Biochemist: What are the two sequences?

The target, 50S ribosomal protein L30 from Alphaproteobacteria, is: MPFRTLEERPKGQTITLEQVASPARRPASQEQILIGLGLNKLHRRSTLQNSDAVWGMVCKVRHMVRVVNEAPTA

The starting nanobody, numbered sequentially along its chain, is: QVQLQESGGGLVQAGSSLRLACAATGSISLPPRMGWYRQAPGKQRGMVAIIEFDGDAKYADSVKGRFTISRDNAKNTVYLQMNSLKPEDTATYYCHALALVREGGIIVDRNYWGQGTQVTVSS

The predicted pose of the binder on its target:
């Protein structure tokens, strides 16, 4: 996996995430956060409202996700 | 659709304890972020305690060490144990839930509020 860019909160109306690590061997609470963000397996992508609450959840699982800076489709 | 029902408020003397409960009903697949806010007359509604999606609890400075928030996921119910109550704790206490829901291909957050339960602490 290439070296990740430092994670910054996107400025647009939405956030697109990709899951880049498994929640295995991590507390169950972190898996629940991933599920709440719409992420349930490696390489899955999810698009969410860019709210303070959503960003706070992203920060709690930053080691397992990346923010997609390009178009989220295709 | 989520509905919240508070219970457990009342009139007590300073130094007493109360336990509030908030039961969440409706279409709930992921336990939401839940918590308690309070509003005294002439004041804005302020955070008292919340349980984040990951189960972490956070408290307002004015209640730390006296109040404890907990959650029973099997019942979709959160509790606020309020110890060493002071007259300053007098307020209407509102249950709040922030649920993540899928709408139109994206996930959005939705806020739900209870009707409130009165807590009055006399000197």
């Amino acid at each position: 996996m290439p070296f990740r860019t430092l994670e910054e909160r996107p400025k647009g109306q939405t956030i697109t995430l990709e899951q880049v690590a498994s929640p295995a061997r991590r507390p169950a609470s972190q898996e629940q956060i991933l599920i709440g963000l719409g992420l349930n397996k490696l390489h899955r992508r999810s698009t969410l409202q860019n709210s303070d609450a959503v960003w706070g959840m992203v920060c709690k699982v930053r080691h397992m996700v990346r923010v997609v800076n390009e178009a989220p489709t295709a | 659709q989520v509905q919240l029902q508070e219970s457990g408020g009342g009139l007590v003397q300073a130094g007493s304890s109360l336990r509030l409960a908030c039961a969440a009903t409706g279409s709930i697949s992921l336990p939401p972020r839940m918590g308690w806010y309070r509003q005294a007359p002439g004041k804005q509604r302020g955070m008292v305690a919340i349980i984040e999606f990951d189960g972490d609890a956070k408290y307002a400075d004015s209640v730390k060490g006296r109040f404890t928030i907990s959650r029973d996921n099997a019942k979709n119910t959160v509790y606020l144990q309020m110890n060493s109550l002071k007259p300053e704790d007098t307020a209407t206490y509102y249950c709040h839930a922030l649920a993540l829901v899928r709408e139109g291909g994206i996930i959005v957050d939705r806020n739900y509020w209870g009707q409130g339960t009165q807590v009055t602490v006399s000197s």

Where do they meet?

Structural biologist: The site combines target helices carrying Ile33, Leu37, Met57 and Lys60 with a strand running from Ser46 to Gln49. The binder's CDR2 faces the helices, while CDR3 touches them and pairs with the strand. All structures and outcomes here are computed, and none is confirmed by experiment.

Biochemist: What happens with methionine in place of Glu52 and glutamine in place of Ile107?

Structural biologist: Predicted affinity falls sharply. In the parent, the best design so far, CDR3's Ile107 rests against target Leu37 and Leu48, its backbone hydrogen bonding to target Thr47 and Gln49. A polar amide probably suits those leucines poorly. Binder Glu52 only grazes target Lys60. The variant has no reliable pose, so its new contacts are unknown.

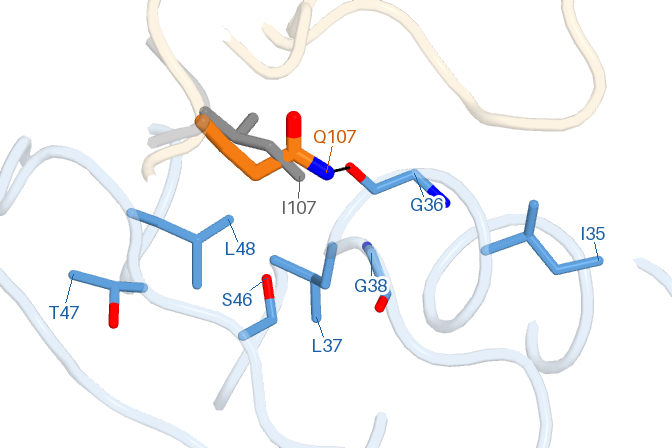
Glutamine (orange) in place of Ile107 (gray), with target residues including Leu37 and Leu48 in blue. Only one of the repeated predictions is pictured each time, with dashes for its possible hydrogen bonds; the description keeps to bonds found in a majority of the models.

Biochemist: And asparagine in place of Asp54, glutamate in place of Arg102 and valine in place of Ile107?

Structural biologist: A large predicted loss, with no dependable pose. CDR2's Asp54 touches target Ile33 and forms a salt bridge with target Lys60, which neutral asparagine cannot do. Valine shortens the side chain facing the target leucines, while binder Arg102 has just a glancing contact with target Gly38 to lose.

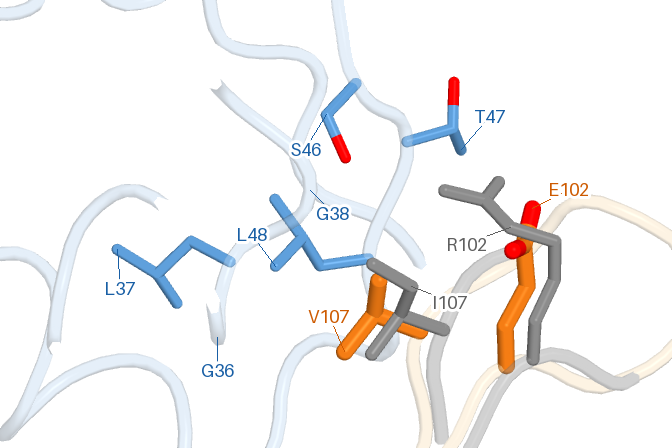
Valine in place of Ile107 and glutamate in place of Arg102, near target Leu37, Gly38 and Leu48.

Biochemist: What about serine in place of Asp54, alanine in place of Asp56 and arginine in place of Asp109?

Structural biologist: Computed binding goes far down, leaving the pose uncertain. Two negative charges vanish near target Lys60, and so does the Asp109 side chain that hydrogen bonds to target Gln49 and Ser51. Either change could be responsible.

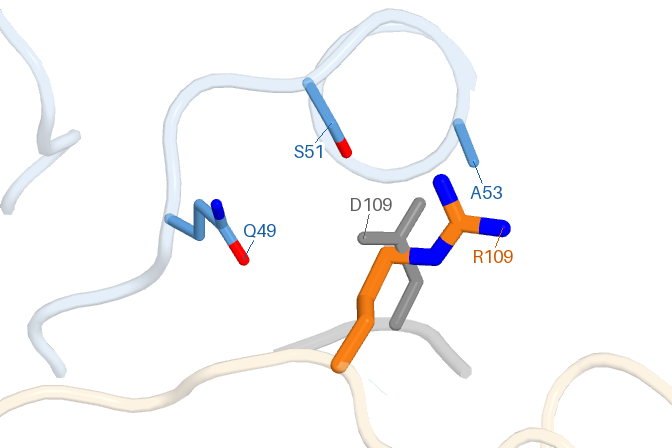
Arginine in place of Asp109, beside target Gln49, Ser51 and Ala53.

Biochemist: Tryptophan in place of Asp54, with glutamate in place of Ile106?

Structural biologist: The predicted effect is strongly negative, and no clear pose emerges. Tryptophan cannot form the salt bridge, and glutamate puts a charge where binder Ile106 leans on target Thr47.

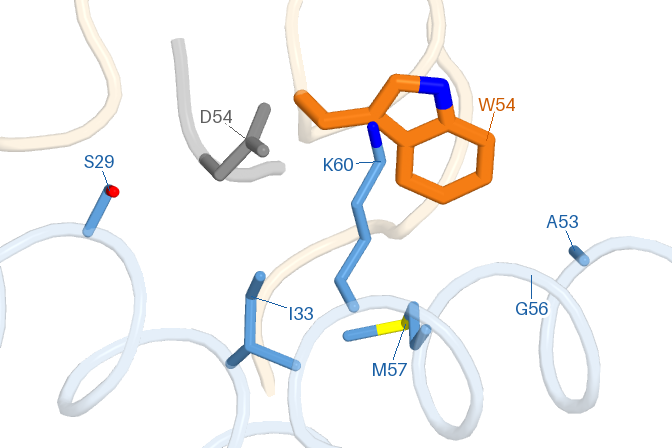
Tryptophan in place of Asp54, among target Ile33, Met57 and Lys60.

Biochemist: Aspartate in place of Leu98 and glutamate in place of Ile107?

Structural biologist: That design is much less likely to bind, by the model, and cannot be placed reliably. Binder Leu98 merely brushes target Ala53, so the likelier cost is burying a charge against target Leu37 and Leu48.

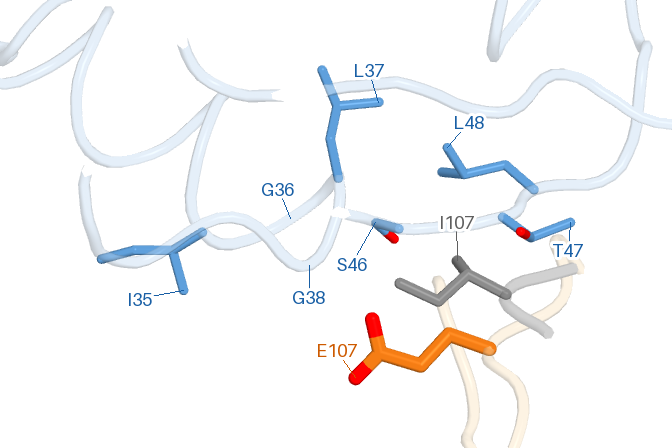
Glutamate in place of Ile107, overlaid on the parent's pose near target Leu37 and Leu48.

Biochemist: How about arginine in place of Phe53 and serine in place of Ile106?

Structural biologist: Predicted affinity drops steeply. The parent's Phe53 lies against target Met57, and its Ile106 against target Thr47. Both mutations trade nonpolar surface for polar groups, a plausible cause, though there is no trustworthy pose to inspect.

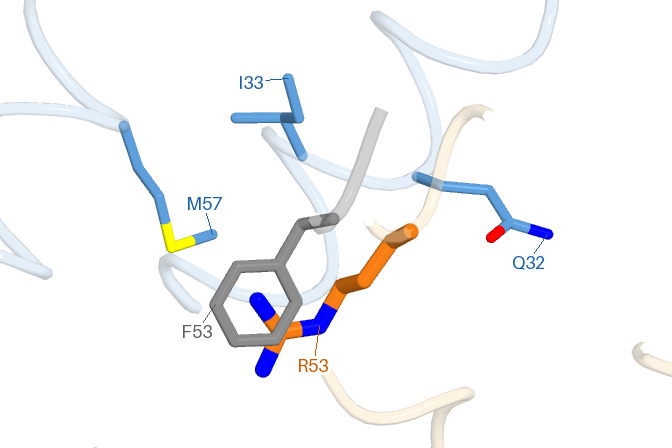
Arginine in place of Phe53, overlaid on the parent's pose near target Gln32, Ile33 and Met57.

Biochemist: Tyrosine in place of Leu30, asparagine in place of Asp54 and threonine in place of Ile107?

Structural biologist: Another large predicted loss without a settled pose. CDR1's Leu30 only skims target Gln32 and Gly36. The other mutations remove the charge facing target Lys60 and bring a hydroxyl to the target leucines, and either may hurt.

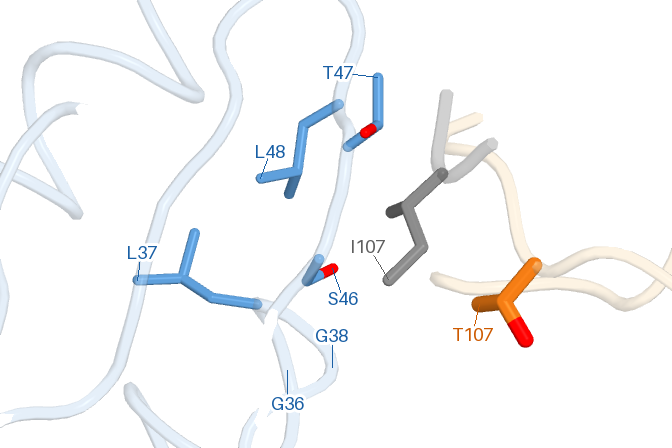
Threonine in place of Ile107, overlaid on the parent's pose near target Leu37 and Leu48.

Biochemist: What of tyrosine in place of Leu30, phenylalanine in place of Arg33 and valine in place of Leu100?

Structural biologist: Computed binding goes down heavily, and the placement is uncertain. Binder Leu100 covers target Gly36 and Met57, which valine may be too short to reach. Binder Arg33 has no consistent target contact, so any effect there is probably indirect.

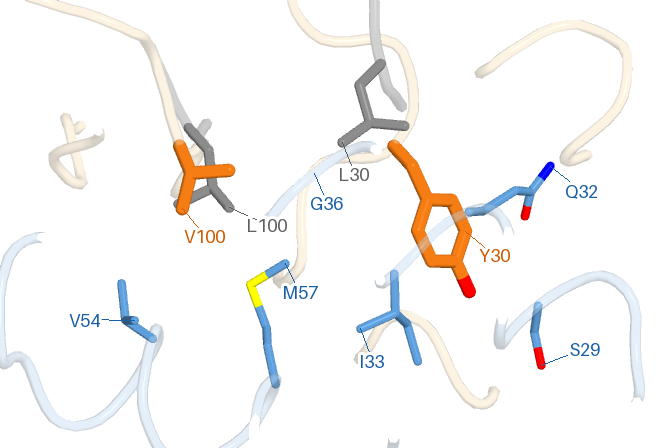
Valine in place of Leu100 and tyrosine in place of Leu30, near target Gln32, Gly36 and Met57.

Biochemist: Valine in place of Phe53, tyrosine in place of Ile106 and leucine in place of Ile107?

Structural biologist: The predicted effect is very negative, with no convincing pose. The side chains stay largely hydrophobic, but their shapes change against target Met57, Thr47 and the leucine pair. Greasiness alone seems insufficient.

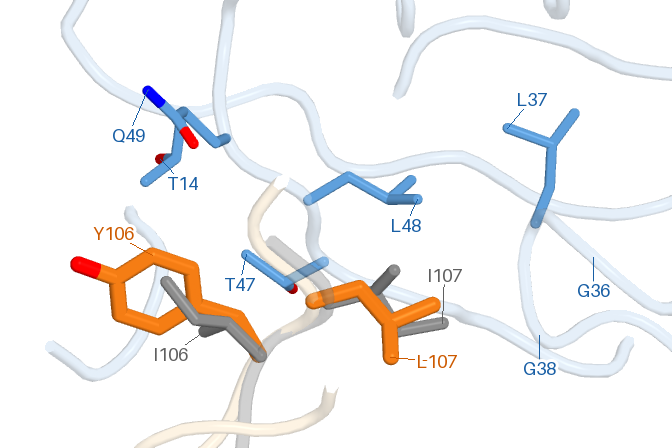
Leucine in place of Ile107 and tyrosine in place of Ile106, beside target Leu37, Thr47 and Leu48.

Biochemist: And tyrosine in place of Phe53 with threonine in place of Ile107?

Structural biologist: Predicted affinity falls a long way. Each mutation brings a hydroxyl to a nonpolar contact, at target Met57 and the target leucines respectively. Shedding water there could be costly, but the pose is too uncertain to tell.

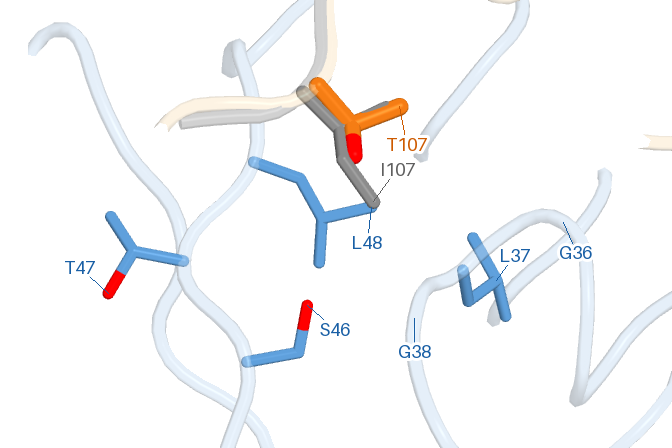
Threonine in place of Ile107, near target Leu37, Thr47 and Leu48.

Biochemist: Tryptophan in place of Leu100 and asparagine in place of Ile106?

Structural biologist: By the model, this is far less likely to bind, so the starting design remains the parent. No firm pose is found. Tryptophan may crowd target Gly36 and Met57, while asparagine offers target Thr47 less nonpolar surface.

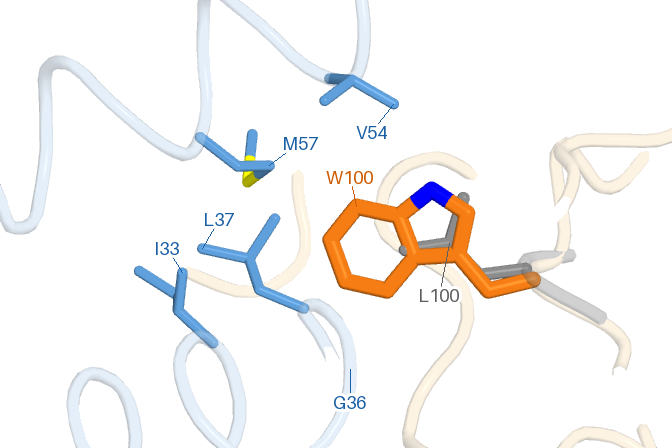
Tryptophan in place of Leu100, near target Ile33, Gly36 and Met57.

Biochemist: What about glutamate in place of Asp54, serine in place of Gly104 and threonine in place of Ile106?

Structural biologist: A predicted gain, and all three pass into the new parent. Binder Glu54 keeps the salt bridge and lies along target Lys60 instead of Ile33, perhaps helped by its extra length. Binder Thr106, branched like isoleucine, touches target Thr47 and Leu48, while binder Ser104 makes no lasting contact. Elsewhere, binder Lys58 no longer sits by the like charge of target Lys60, and binder Leu100 leaves target Gly36 and Met57. No single mutation can take the credit.

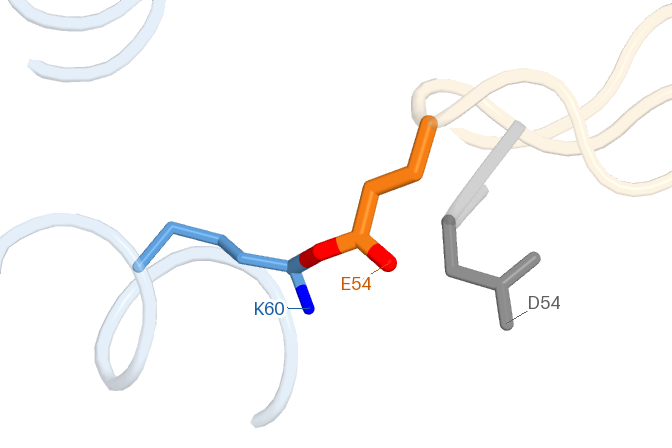
Glutamate in place of Asp54 beside target Lys60, with the old binder overlaid on the new pose.

Biochemist: From that parent, isoleucine in place of Thr106 and phenylalanine in place of Ile107?

Structural biologist: Computed binding goes sharply down, with no reliable pose. Isoleucine at 106 is compatible with the starting interface, so suspicion falls on the ring at 107, which may be too bulky for target Leu37 and Leu48.

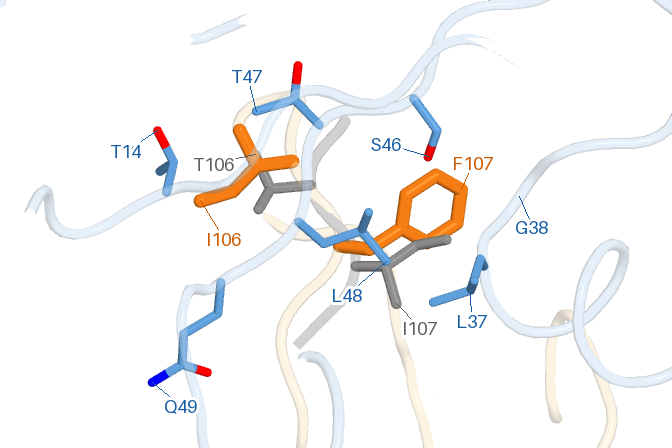
Phenylalanine in place of Ile107 and isoleucine in place of Thr106, near target Leu37, Thr47 and Leu48.

Biochemist: Tyrosine in place of Thr106 and leucine in place of Asp109?

Structural biologist: The predicted loss is large. Binder Tyr106 keeps target Thr47 and swaps Leu48 for Gln49. Binder Leu109 touches target Ala53 and Val54 but lacks the aspartate's hydrogen bonds to target Gln49 and Ser51. Binder Glu54 gains target Ile33 and binder Leu100 regains its contacts, suggesting that extra packing cannot replace those bonds.

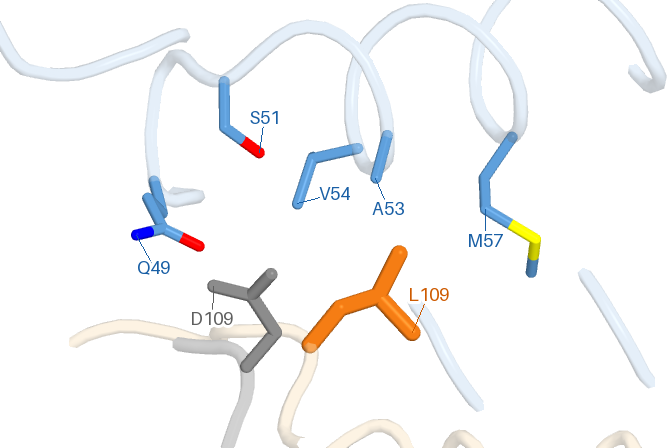
Leucine in place of Asp109, near target Gln49, Ser51, Ala53 and Val54.

Biochemist: Asparagine in place of the binder's Ser29, histidine in place of Gly105 and glutamate in place of Asp109?

Structural biologist: Predicted affinity falls. Binder Glu109 retains both hydrogen bonds but loses target Ala53. Binder Asn29 gives up a faint touch on target Gly36, and His105, like the glycine, only grazes target Thr47. Yet binder Leu30 gains target Ile35 and Gly36, and binder Glu54 gains target Ile33, so the contacts give no clear explanation.

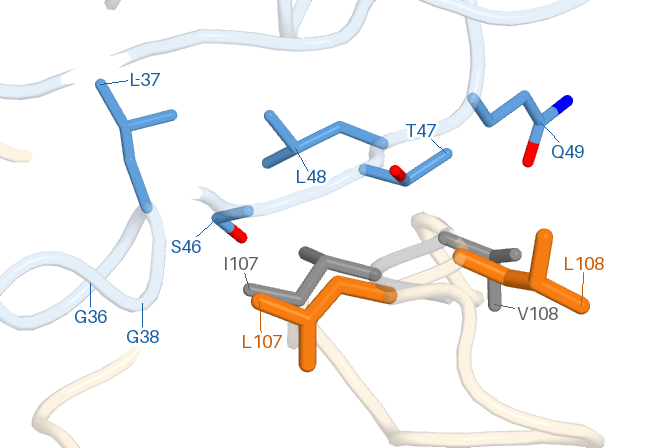
Leucine in place of both Ile107 and Val108, near target Leu37, Leu48 and Gln49.



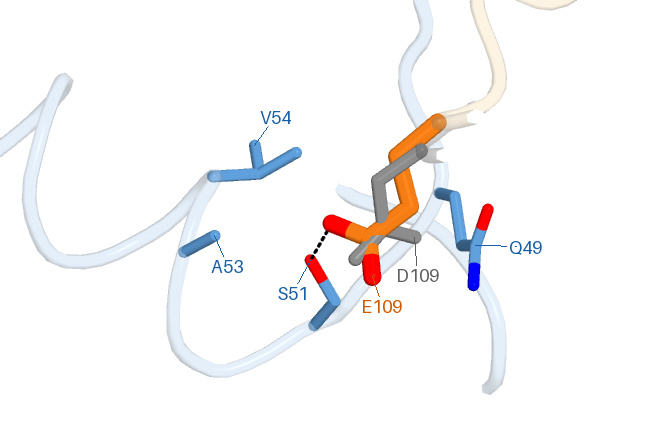
Glutamate in place of Asp109, beside target Gln49, Ser51 and Ala53.

Biochemist: And the round just before that one, with leucine in place of Ile107 and leucine in place of Val108?

Structural biologist: Its predicted effect is strongly negative against the same parent, and the pose is unresolved. Binder Val108 rests on target Gln49, next to Ile107 on the target leucines. Both original residues branch at the beta carbon, which favors strand geometry, so leucines may weaken the backbone pairing.

Biochemist: What about aspartate in place of Glu54 and threonine in place of Arg102?

Structural biologist: Computed binding goes down. Binder Asp54 keeps the bridge to target Lys60 and adds target Ile33, while binder Leu100 regains target Met57. Binder Thr102 loses a marginal contact with target Gly38. The result fits a preference for glutamate at 54, but the contacts do not explain it, and position 102 may contribute.

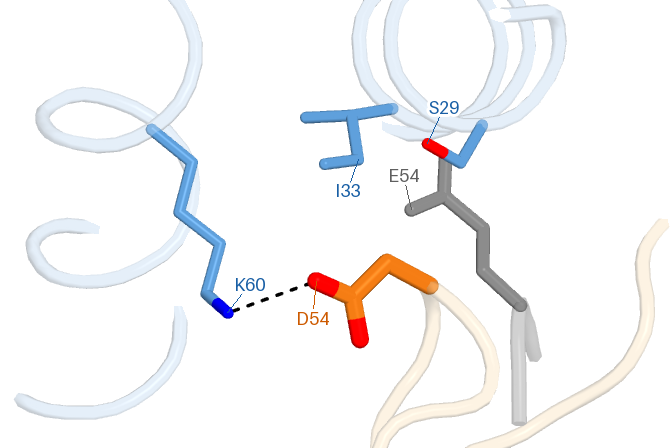
Aspartate in place of Glu54 near target Ile33 and Lys60, with the old binder overlaid on the new pose.

Biochemist: Lysine in place of Arg33, isoleucine in place of Thr106 and phenylalanine in place of Ile107?

Structural biologist: A large predicted loss. Binder Phe107 preserves the backbone pairing and target Leu48, but exchanges target Leu37 for Gly38, suggesting a poorer fit. Binder Ile106 touches only target Thr47, binder Phe53 leaves target Met57, and binder position 33 still has no steady partner.

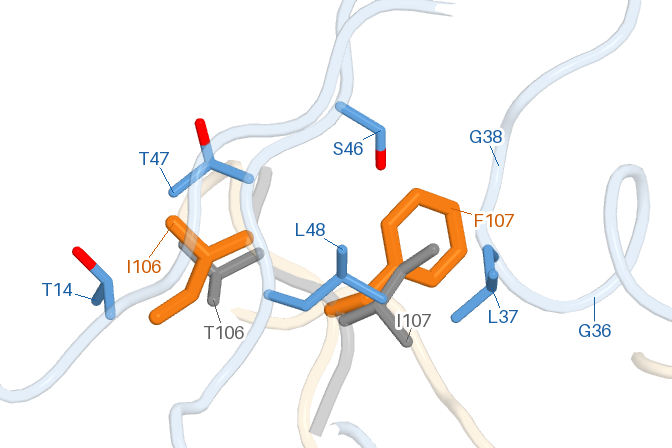
Phenylalanine in place of Ile107 and isoleucine in place of Thr106, near target Leu37, Gly38 and Leu48.

Biochemist: Methionine in place of Pro32 and isoleucine in place of Thr106?

Structural biologist: Predicted affinity rises, and both mutations are kept. CDR1's Pro32 hardly reaches target Ala53 and Met57, whereas the longer, flexible methionine settles against both, a plausible but not isolated cause. Binder Ile106 keeps target Thr47 and drops Leu48. Binder Phe53 leaves target Met57, and binder Glu54 trades its packing against target Lys60 for contact and a hydrogen bond with target Ser29, retaining the salt bridge.

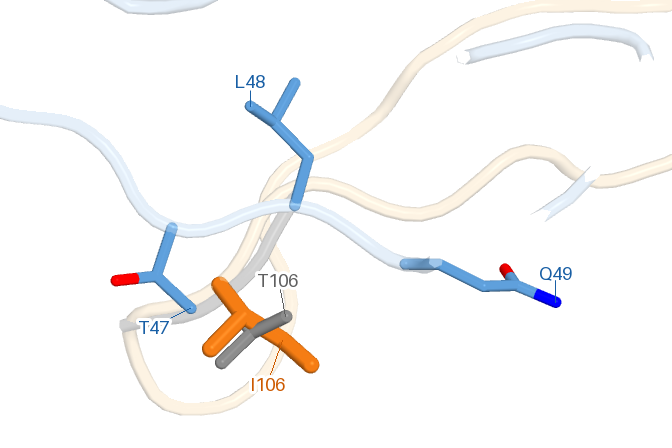
Isoleucine in place of Thr106, beside target Thr47, Leu48 and Gln49.

Biochemist: Which design comes out best overall?

Structural biologist: That one, with a confidently modelled interface and a large predicted gain over the start. It carries methionine in place of Pro32, glutamate in place of Asp54 and serine in place of Gly104.

Its sequence is: QVQLQESGGGLVQAGSSLRLACAATGSISLPMRMGWYRQAPGKQRGMVAIIEFEGDAKYADSVKGRFTISRDNAKNTVYLQMNSLKPEDTATYYCHALALVRESGIIVDRNYWGQGTQVTVSS

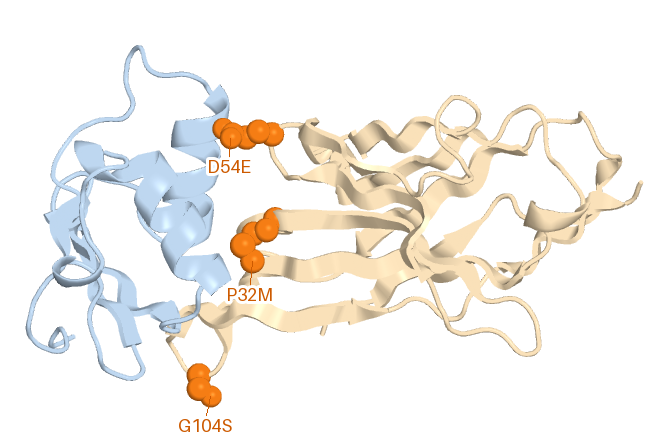
The whole complex, with the target pale blue, the binder pale orange and side chains that differ from the start as orange spheres.

Biochemist: So what does this target want from a binder?

Structural biologist: The predictions favor a CDR3 strand paired with target Thr47 and Gln49, with binder Ile107 against target Leu37 and Leu48. Around it they favor isoleucine or threonine at 106, valine at 108, and aspartate at 109 to bond with target Gln49 and Ser51. On the helices, they favor an acid at 54, probably glutamate, for target Lys60, plus nonpolar cover: binder Met32 on target Ala53 and Met57, and binder Leu30 and Phe53 around target Ile33.

The mutations always come in groups, so these preferences are inferred. Still, the predictions argue against removing the charge at 54 or 109, and against replacing Ile107 with anything polar, charged or aromatic, or even with valine or leucine.